Researcher: The site is a helical surface where hydrophobic side chains lie among acidic and basic ones, so a binder has to cover the greasy patches while accommodating the charges. The target is a PhoU domain-containing protein from a Nitrososphaeraceae archaeon, possibly just one domain of it, and the binder is an antibody Fv.

Target sequence: MSSTSDRESRLSGLSRKLGHELDEDFRRAGNRLRDILIRDFEREIALAEVFVDRNDLIEAAYHRTLAYAIHNTLRDLEMMIG

Starting Fv: VH: EVQLVESGGGLVQPGGSLRLSCAASGFDLGYYRIHWVRQAPGKGLEWIGEIYQVVNLKNVHEKFKDRFTISVDKAKNSAYLQMNSLRAEDTAVYYCTRWIPRPYEGLPSNVWGQGTLVTVSS VL: DIQLTQSPSSLSASVGDRVTITCRASESVSYDGENYLQWYQQKPGKAPKLLIYAASKLQSGVPSRFSGSGSGTDFTLTISSLQPEDFATYYCQQSLSGTTFGQGTKLEIK

Co-folded model of the target and the binder:
């Protein structure tokens, strides 16, 4: 026979399911952001090499600084999404 | 000069294993995305997977995930493709390559090795 | 996987002809105003050679008779005046999400 305890069990089950779905959504969004940041890092590294080859060391340093910042952000993001 | 050189191909029996090497010179391999691509005789290009060491990225296509592994050895500036449980359909020329997904004017060009042939036959 | 479909699968043309090859992606290969779509030429026994990157940018050392256009999901490689050395197979490739190659277009010179 259905009871208040049975209703509470069903509500608890729904709460866990919604929490799991939200966790999956955040992980998916985190992975998309990670892919974007990896692309941006890749671009900044390549640009820095171009400016080294041109002996434009100021512009090369700018792009290395951006690459370093992106890499730090990637490390933080990876810690957040596990 | 920026260069990639594959090695380790050869004749292997079905069910066997083979490790391919991709030696890089003129650049630090770990700072770039390195891909493995194969081409069976008379067929098109097939992507196997990628590795980007400094950002801890490694993807192997689902088709190969259970049999093939990609790795990097920083000290040797080299990437590796470990192939296990080889089948006749794995017979192909195997390439490693470095791609820059959006080359800026003056960026280093897309780099391919010469390829190494793997033949799987009984 | 983003699938790439090339058209035609093969064609024959004469020296001097204008040749057009198309590549259609199953989903957009554009991000942040950039197209992650390349064109390669491959001759028998050789590694692929990059012709066009970012859909429309000519790789250094590639003859100007090669050009690329398109965005999003639809892309075109054009050879404005076909030369005998252009006999080859041509591939499109996306690099936005993993990577995928088109099935190839074999170009034969009459």

Numbering runs sequentially along each chain, with HC and LC marking the antibody's heavy and light chains. How does the starting design sit?

Modeller: All structures and binding effects here are computed predictions, with no laboratory measurement behind them. HC Y52, V54, V55 and L57 cover a patch formed by target I38, F41 and L74. HC Y31 and Y32 rest on target I45, and HC L107 on target A46, L47 and V50. HC R33 forms a salt bridge with target E42, while HC R102 lies near the like-charged target R43.

Researcher: What happens with HC Y31->K/I100->S/G106->V?

Modeller: Predicted affinity decreases sharply, and no reliable pose emerges. HC Y31 in CDR-H1 had covered target F41 and I45, while HC I100 and G106 in CDR-H3 grazed the target. Replacing a ring with a charge beside hydrophobic residues may be costly, but the three mutations cannot be separated.

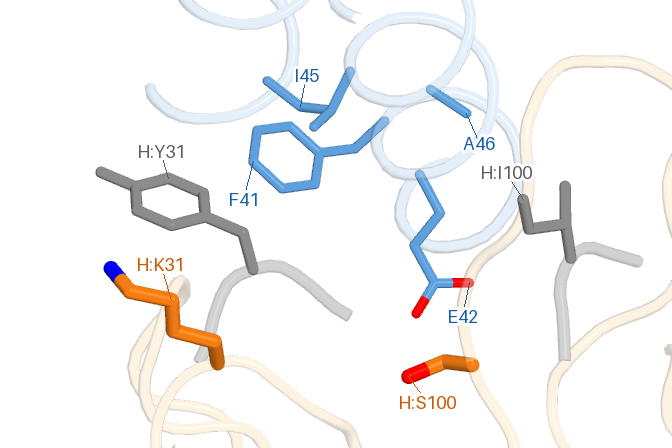
HC Y31->K/I100->S near target F41, E42, I45 and A46, with old side chains gray, new ones orange and target residues blue. Only one of the repeated predictions is pictured each time, with dashes for its possible hydrogen bonds; the text counts only contacts that most of the models share.

Researcher: And HC I100->P/Y104->F with LC Y36->F?

Modeller: This is far less likely to bind, by the model, again without a dependable pose. HC I100 had brushed target A46, LC Y36 had brushed target R39, and HC Y104 had no stable contact. Such light contacts explain little, though proline might distort CDR-H3.

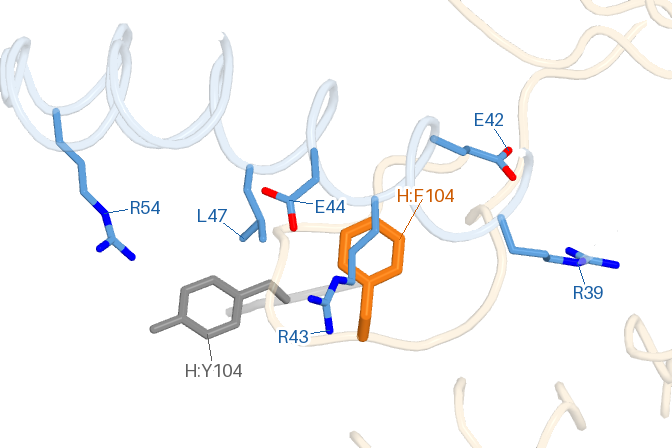
HC Y104->F, laid onto the earlier design's pose, near target R39, E42, R43 and L47.

Researcher: What about HC R102->Y/Y104->F?

Modeller: The modelled interface improves, making this the current lead. In CDR-H3, HC R102 had put a positive charge near target R43; the tyrosine instead lies against target R39. HC F104 now lightly touches target R43. Relief of repulsion is a plausible reason, although the credit belongs to the pair.

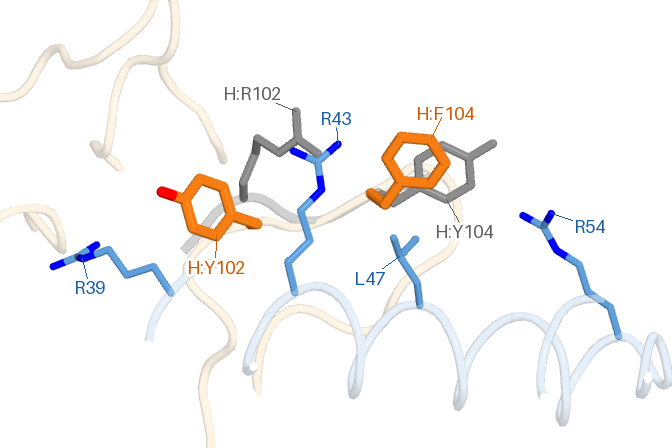
HC R102->Y/Y104->F with target R39, R43, L47 and R54.

Researcher: On that lead, HC Y31->R/Y102->L?

Modeller: Predicted affinity decreases steeply. HC R31 loses the tyrosine's hold on target I45, and HC L102 gives up target R39, only skimming R43. HC Y32 also leaves target I45, and the lead's salt bridge from HC R98 to target E49 disappears. Contacts gained elsewhere apparently cannot replace these.

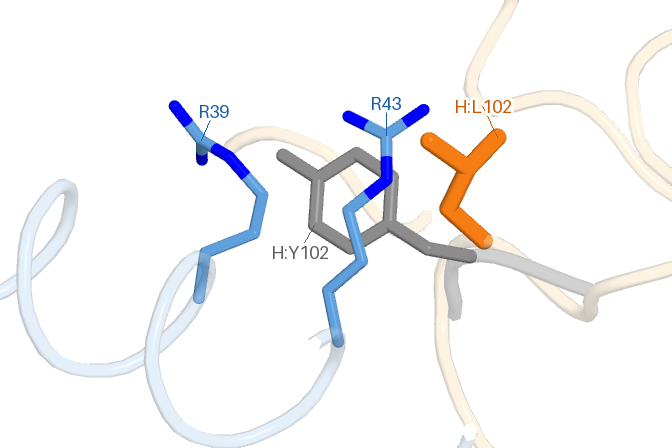
HC Y102->L beside target R39 and R43.

Researcher: How does HC I100->L with LC S95->T fare?

Modeller: The modelled interface deteriorates badly. HC I100 sits against target A46 in the lead, whereas leucine hardly reaches it. The pose shifts and HC Y31 comes off target I45. LC position 95, in CDR-L3, makes no lasting contact either way. Side-chain shape may matter at HC 100, beyond hydrophobicity alone.

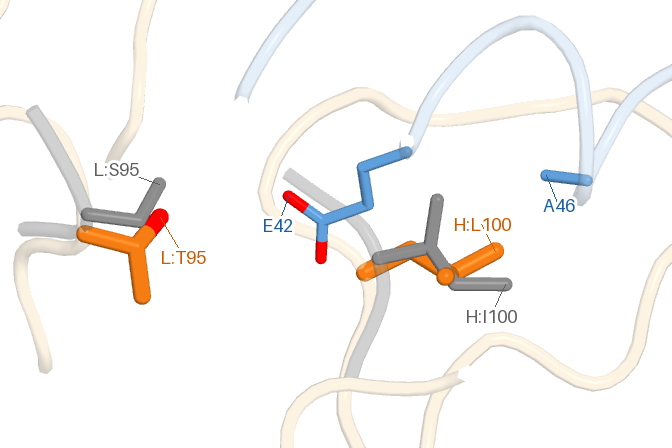
HC I100->L with LC S95->T, shown with target E42 and A46.

Researcher: Next, HC Y31->R/P108->A with LC Y31->R?

Modeller: By the model, it is much less likely to bind. HC R31 again fails to cover target I45, HC A108 loses the proline's slight touch on target E49, and the HC R98 salt bridge goes. LC R31, in CDR-L1, brings a positive charge near target R39, which probably adds repulsion.

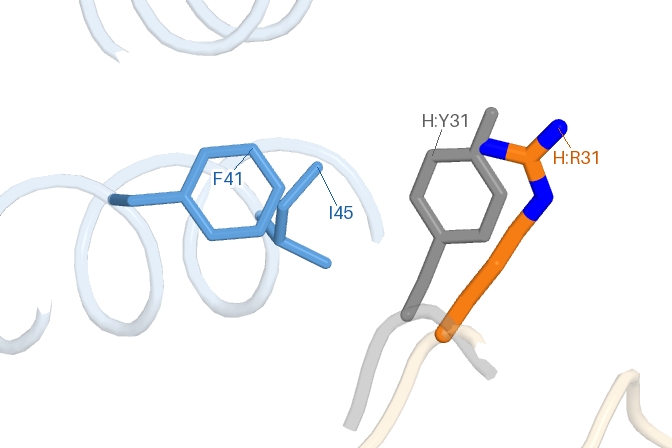
HC Y31->R next to target F41 and I45.

Researcher: What does HC R33->F/Y52->L do?

Modeller: Predicted affinity decreases drastically, leaving no trustworthy pose. HC R33 in CDR-H1 had paired with target E42, and HC Y52 in CDR-H2 had spanned target I38, F41 and E42. Losing both the charge pair and that broad ring may remove too much support.

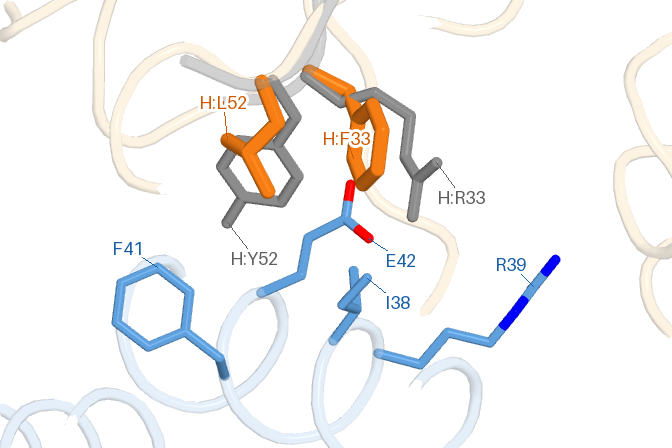
HC R33->F/Y52->L, laid onto the earlier design's pose, with target I38, R39, F41 and E42.

Researcher: And HC Y31->F with LC Y31->V?

Modeller: There is a large decrease in predicted affinity. HC F31 only grazes target F41 and I45, where tyrosine sat firmly on I45. LC position 31 has no consistent contact before or after. The HC hydroxyl may help seat the ring, though an indirect LC effect remains possible.

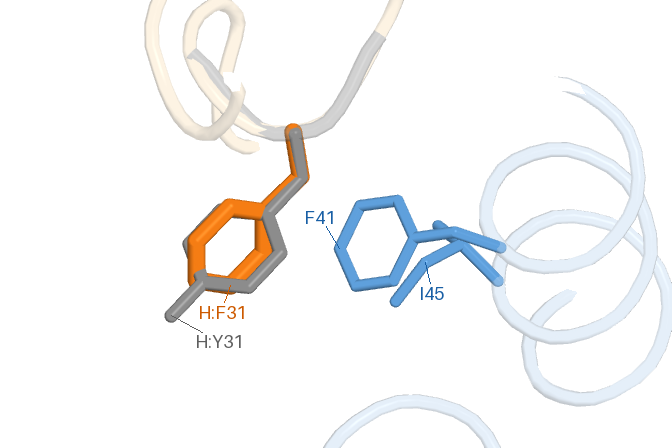
HC Y31->F alongside target F41 and I45.

Researcher: How about HC E105->S/L107->Y with LC S95->N?

Modeller: The modelled interface deteriorates. HC Y107 trades leucine's contact with target A46 for packing on V50 and a hydrogen bond to E49. HC S105 brushes target R54, and LC N95 gains a backbone hydrogen bond with target R39. However, HC Y102 leaves R39, which may outweigh those gains.

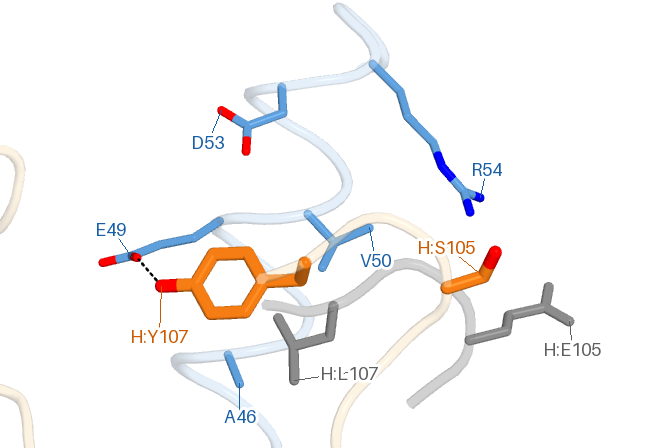
HC E105->S/L107->Y among target A46, E49, V50, D53 and R54.

Researcher: Then HC E105->L with LC Y36->W/S97->A?

Modeller: That design is less likely to bind, by the model. LC W36 presses on target R39, which tyrosine only skimmed, and the other two positions stay out of regular contact. The contacts do not account for the decline.

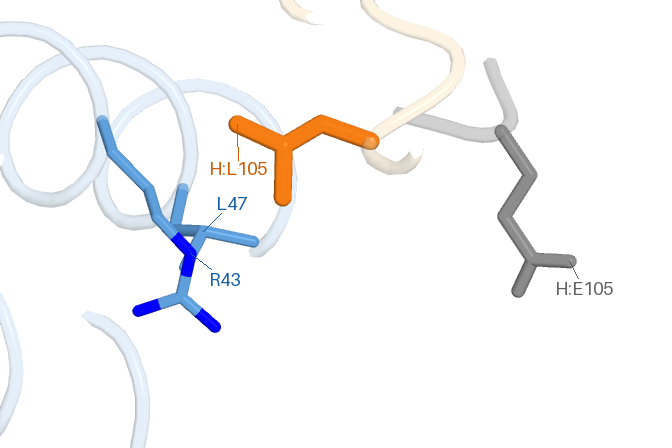
HC E105->L near target R43 and L47, with the old binder laid onto the new pose.

Researcher: What comes of HC P101->K with LC Y31->E/L96->Y?

Modeller: Predicted affinity increases, and this becomes the current lead. HC P101 barely reached target E42, while the lysine makes a backbone hydrogen bond with it. HC F104 settles onto target A46 as HC L107 leaves it. Neither LC position has a steady contact before or after. Removing proline may let CDR-H3 reseat itself, but no mutation is tested alone.

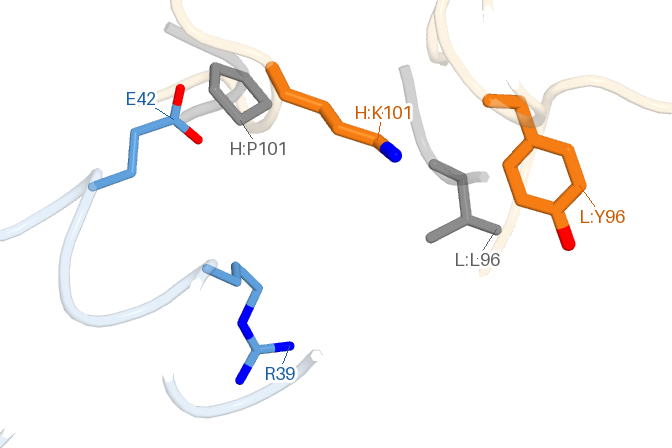
HC P101->K and LC L96->Y with target R39 and E42.

Researcher: From there, HC R33->Y/Y52->F?

Modeller: Predicted affinity is essentially unchanged, so the current lead stays. HC Y33 loses the salt bridge but lies against target I38 and E42. HC F52 keeps target I38 and F41 while releasing E42. The bridge therefore seems dispensable when aromatic rings fill both positions.

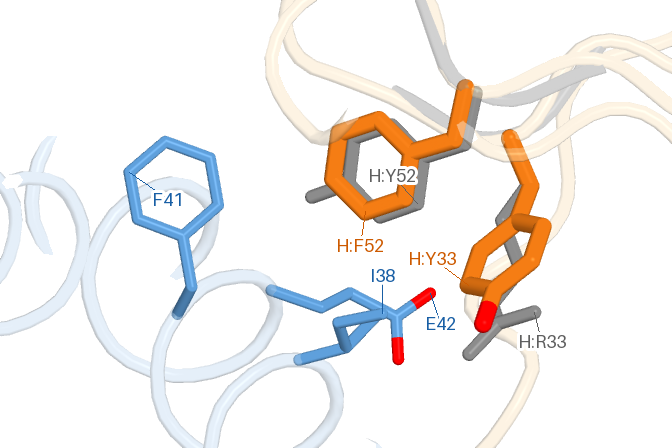
HC R33->Y/Y52->F against target I38, F41 and E42.

Researcher: And HC W99->F/G106->T?

Modeller: By the model, binding becomes less likely. HC position 99 brushes target E42 with either ring. HC T106 grazes target L47, V50 and R54, where glycine grazed only V50. Meanwhile HC I100 loses target A46, and HC F104 moves from target A46 and L47 to E42. Threonine may crowd the loop off that hydrophobic patch.

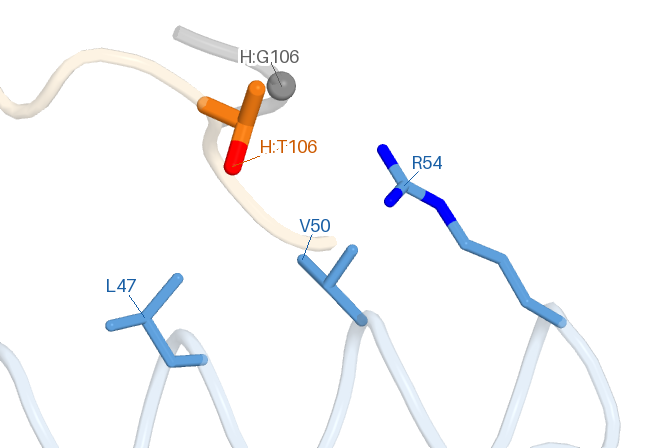
HC G106->T near target L47, V50 and R54.

Researcher: What about HC Y31->F/R33->Y/I100->P?

Modeller: The modelled interface deteriorates severely. HC F31 keeps target I45, and HC Y33 touches target E42 without a salt bridge. HC P100 merely brushes E42, whereas isoleucine covered both E42 and A46. HC F104 loses target L47 and HC P108 loses target A46 and V50, suggesting a displaced CDR-H3.

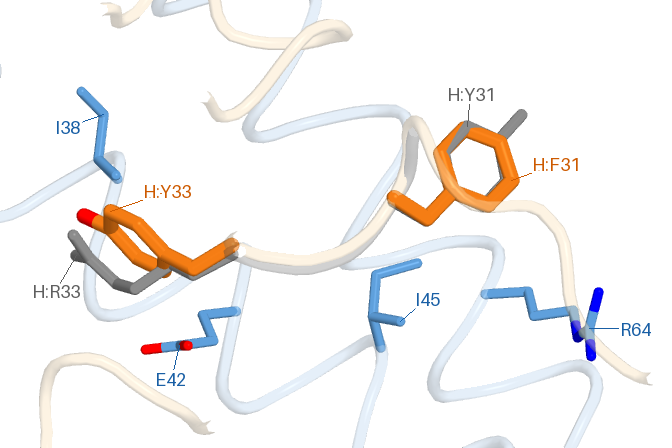
HC Y31->F/R33->Y with target I38, E42, I45 and R64.

Researcher: And HC Y31->F/I100->P/S109->V?

Modeller: Predicted affinity decreases. HC F31 still covers target I45, and HC V109 gains a faint touch on target E49. HC P100 holds target E42 but not A46, and HC F104 abandons target A46 and L47 for R39. Once more, a design with proline here uncovers part of that patch.

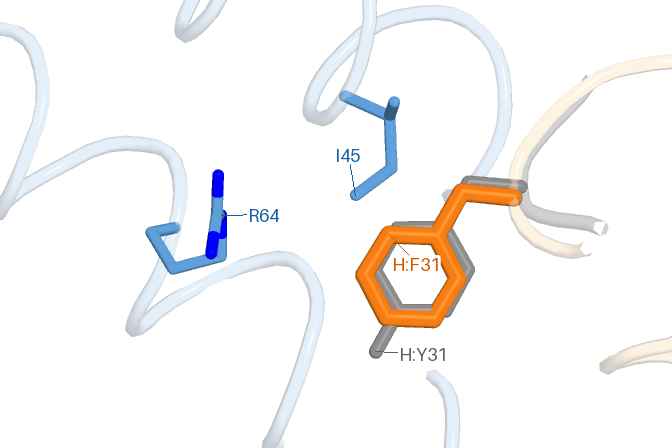
HC Y31->F beside target I45 and R64.

Researcher: Which design is best overall?

Modeller: The one carrying HC P101->K/R102->Y/Y104->F and LC Y31->E/L96->Y. Its predicted affinity is far above the start's, and its interface is modelled with confidence.

Final Fv: VH: EVQLVESGGGLVQPGGSLRLSCAASGFDLGYYRIHWVRQAPGKGLEWIGEIYQVVNLKNVHEKFKDRFTISVDKAKNSAYLQMNSLRAEDTAVYYCTRWIKYPFEGLPSNVWGQGTLVTVSS VL: DIQLTQSPSSLSASVGDRVTITCRASESVSEDGENYLQWYQQKPGKAPKLLIYAASKLQSGVPSRFSGSGSGTDFTLTISSLQPEDFATYYCQQSYSGTTFGQGTKLEIK

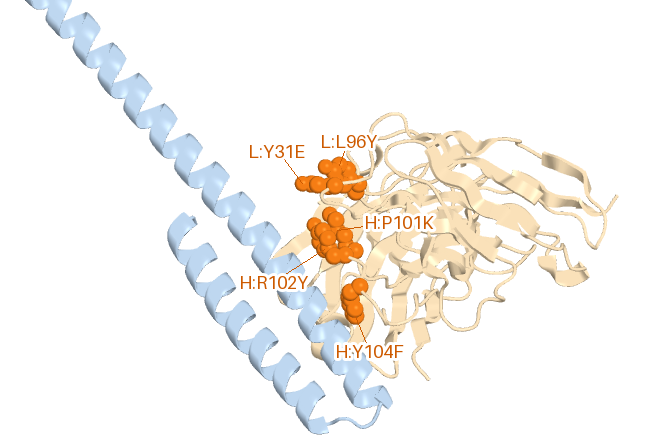
The whole final complex, with the target pale blue, the binder pale orange and side chains that differ from the start as orange spheres.

Researcher: So what does this target want from a binder?

Modeller: The predictions favor a heavy-chain interface covering two hydrophobic regions. One is target I38, F41, I45 and L74, met by tyrosines at HC 31 and 32, an aromatic at HC 52 and valines at HC 54 and 55. The other is target A46, L47 and V50, met by HC I100, F104 and P108.

Among the charges, they favor HC R98 opposite target E49, a backbone hydrogen bond between HC K101 and target E42, and a neutral tyrosine at HC 102 against target R39. HC 33 can be arginine, or tyrosine when paired with HC F52.

They argue against positive charges close to target R39 or R43, and against extra contacts that come with CDR-H3 leaving its patch. Every design replacing HC Y31, I100 or G106 fares worse in the model, always alongside other mutations, so those residues are best kept.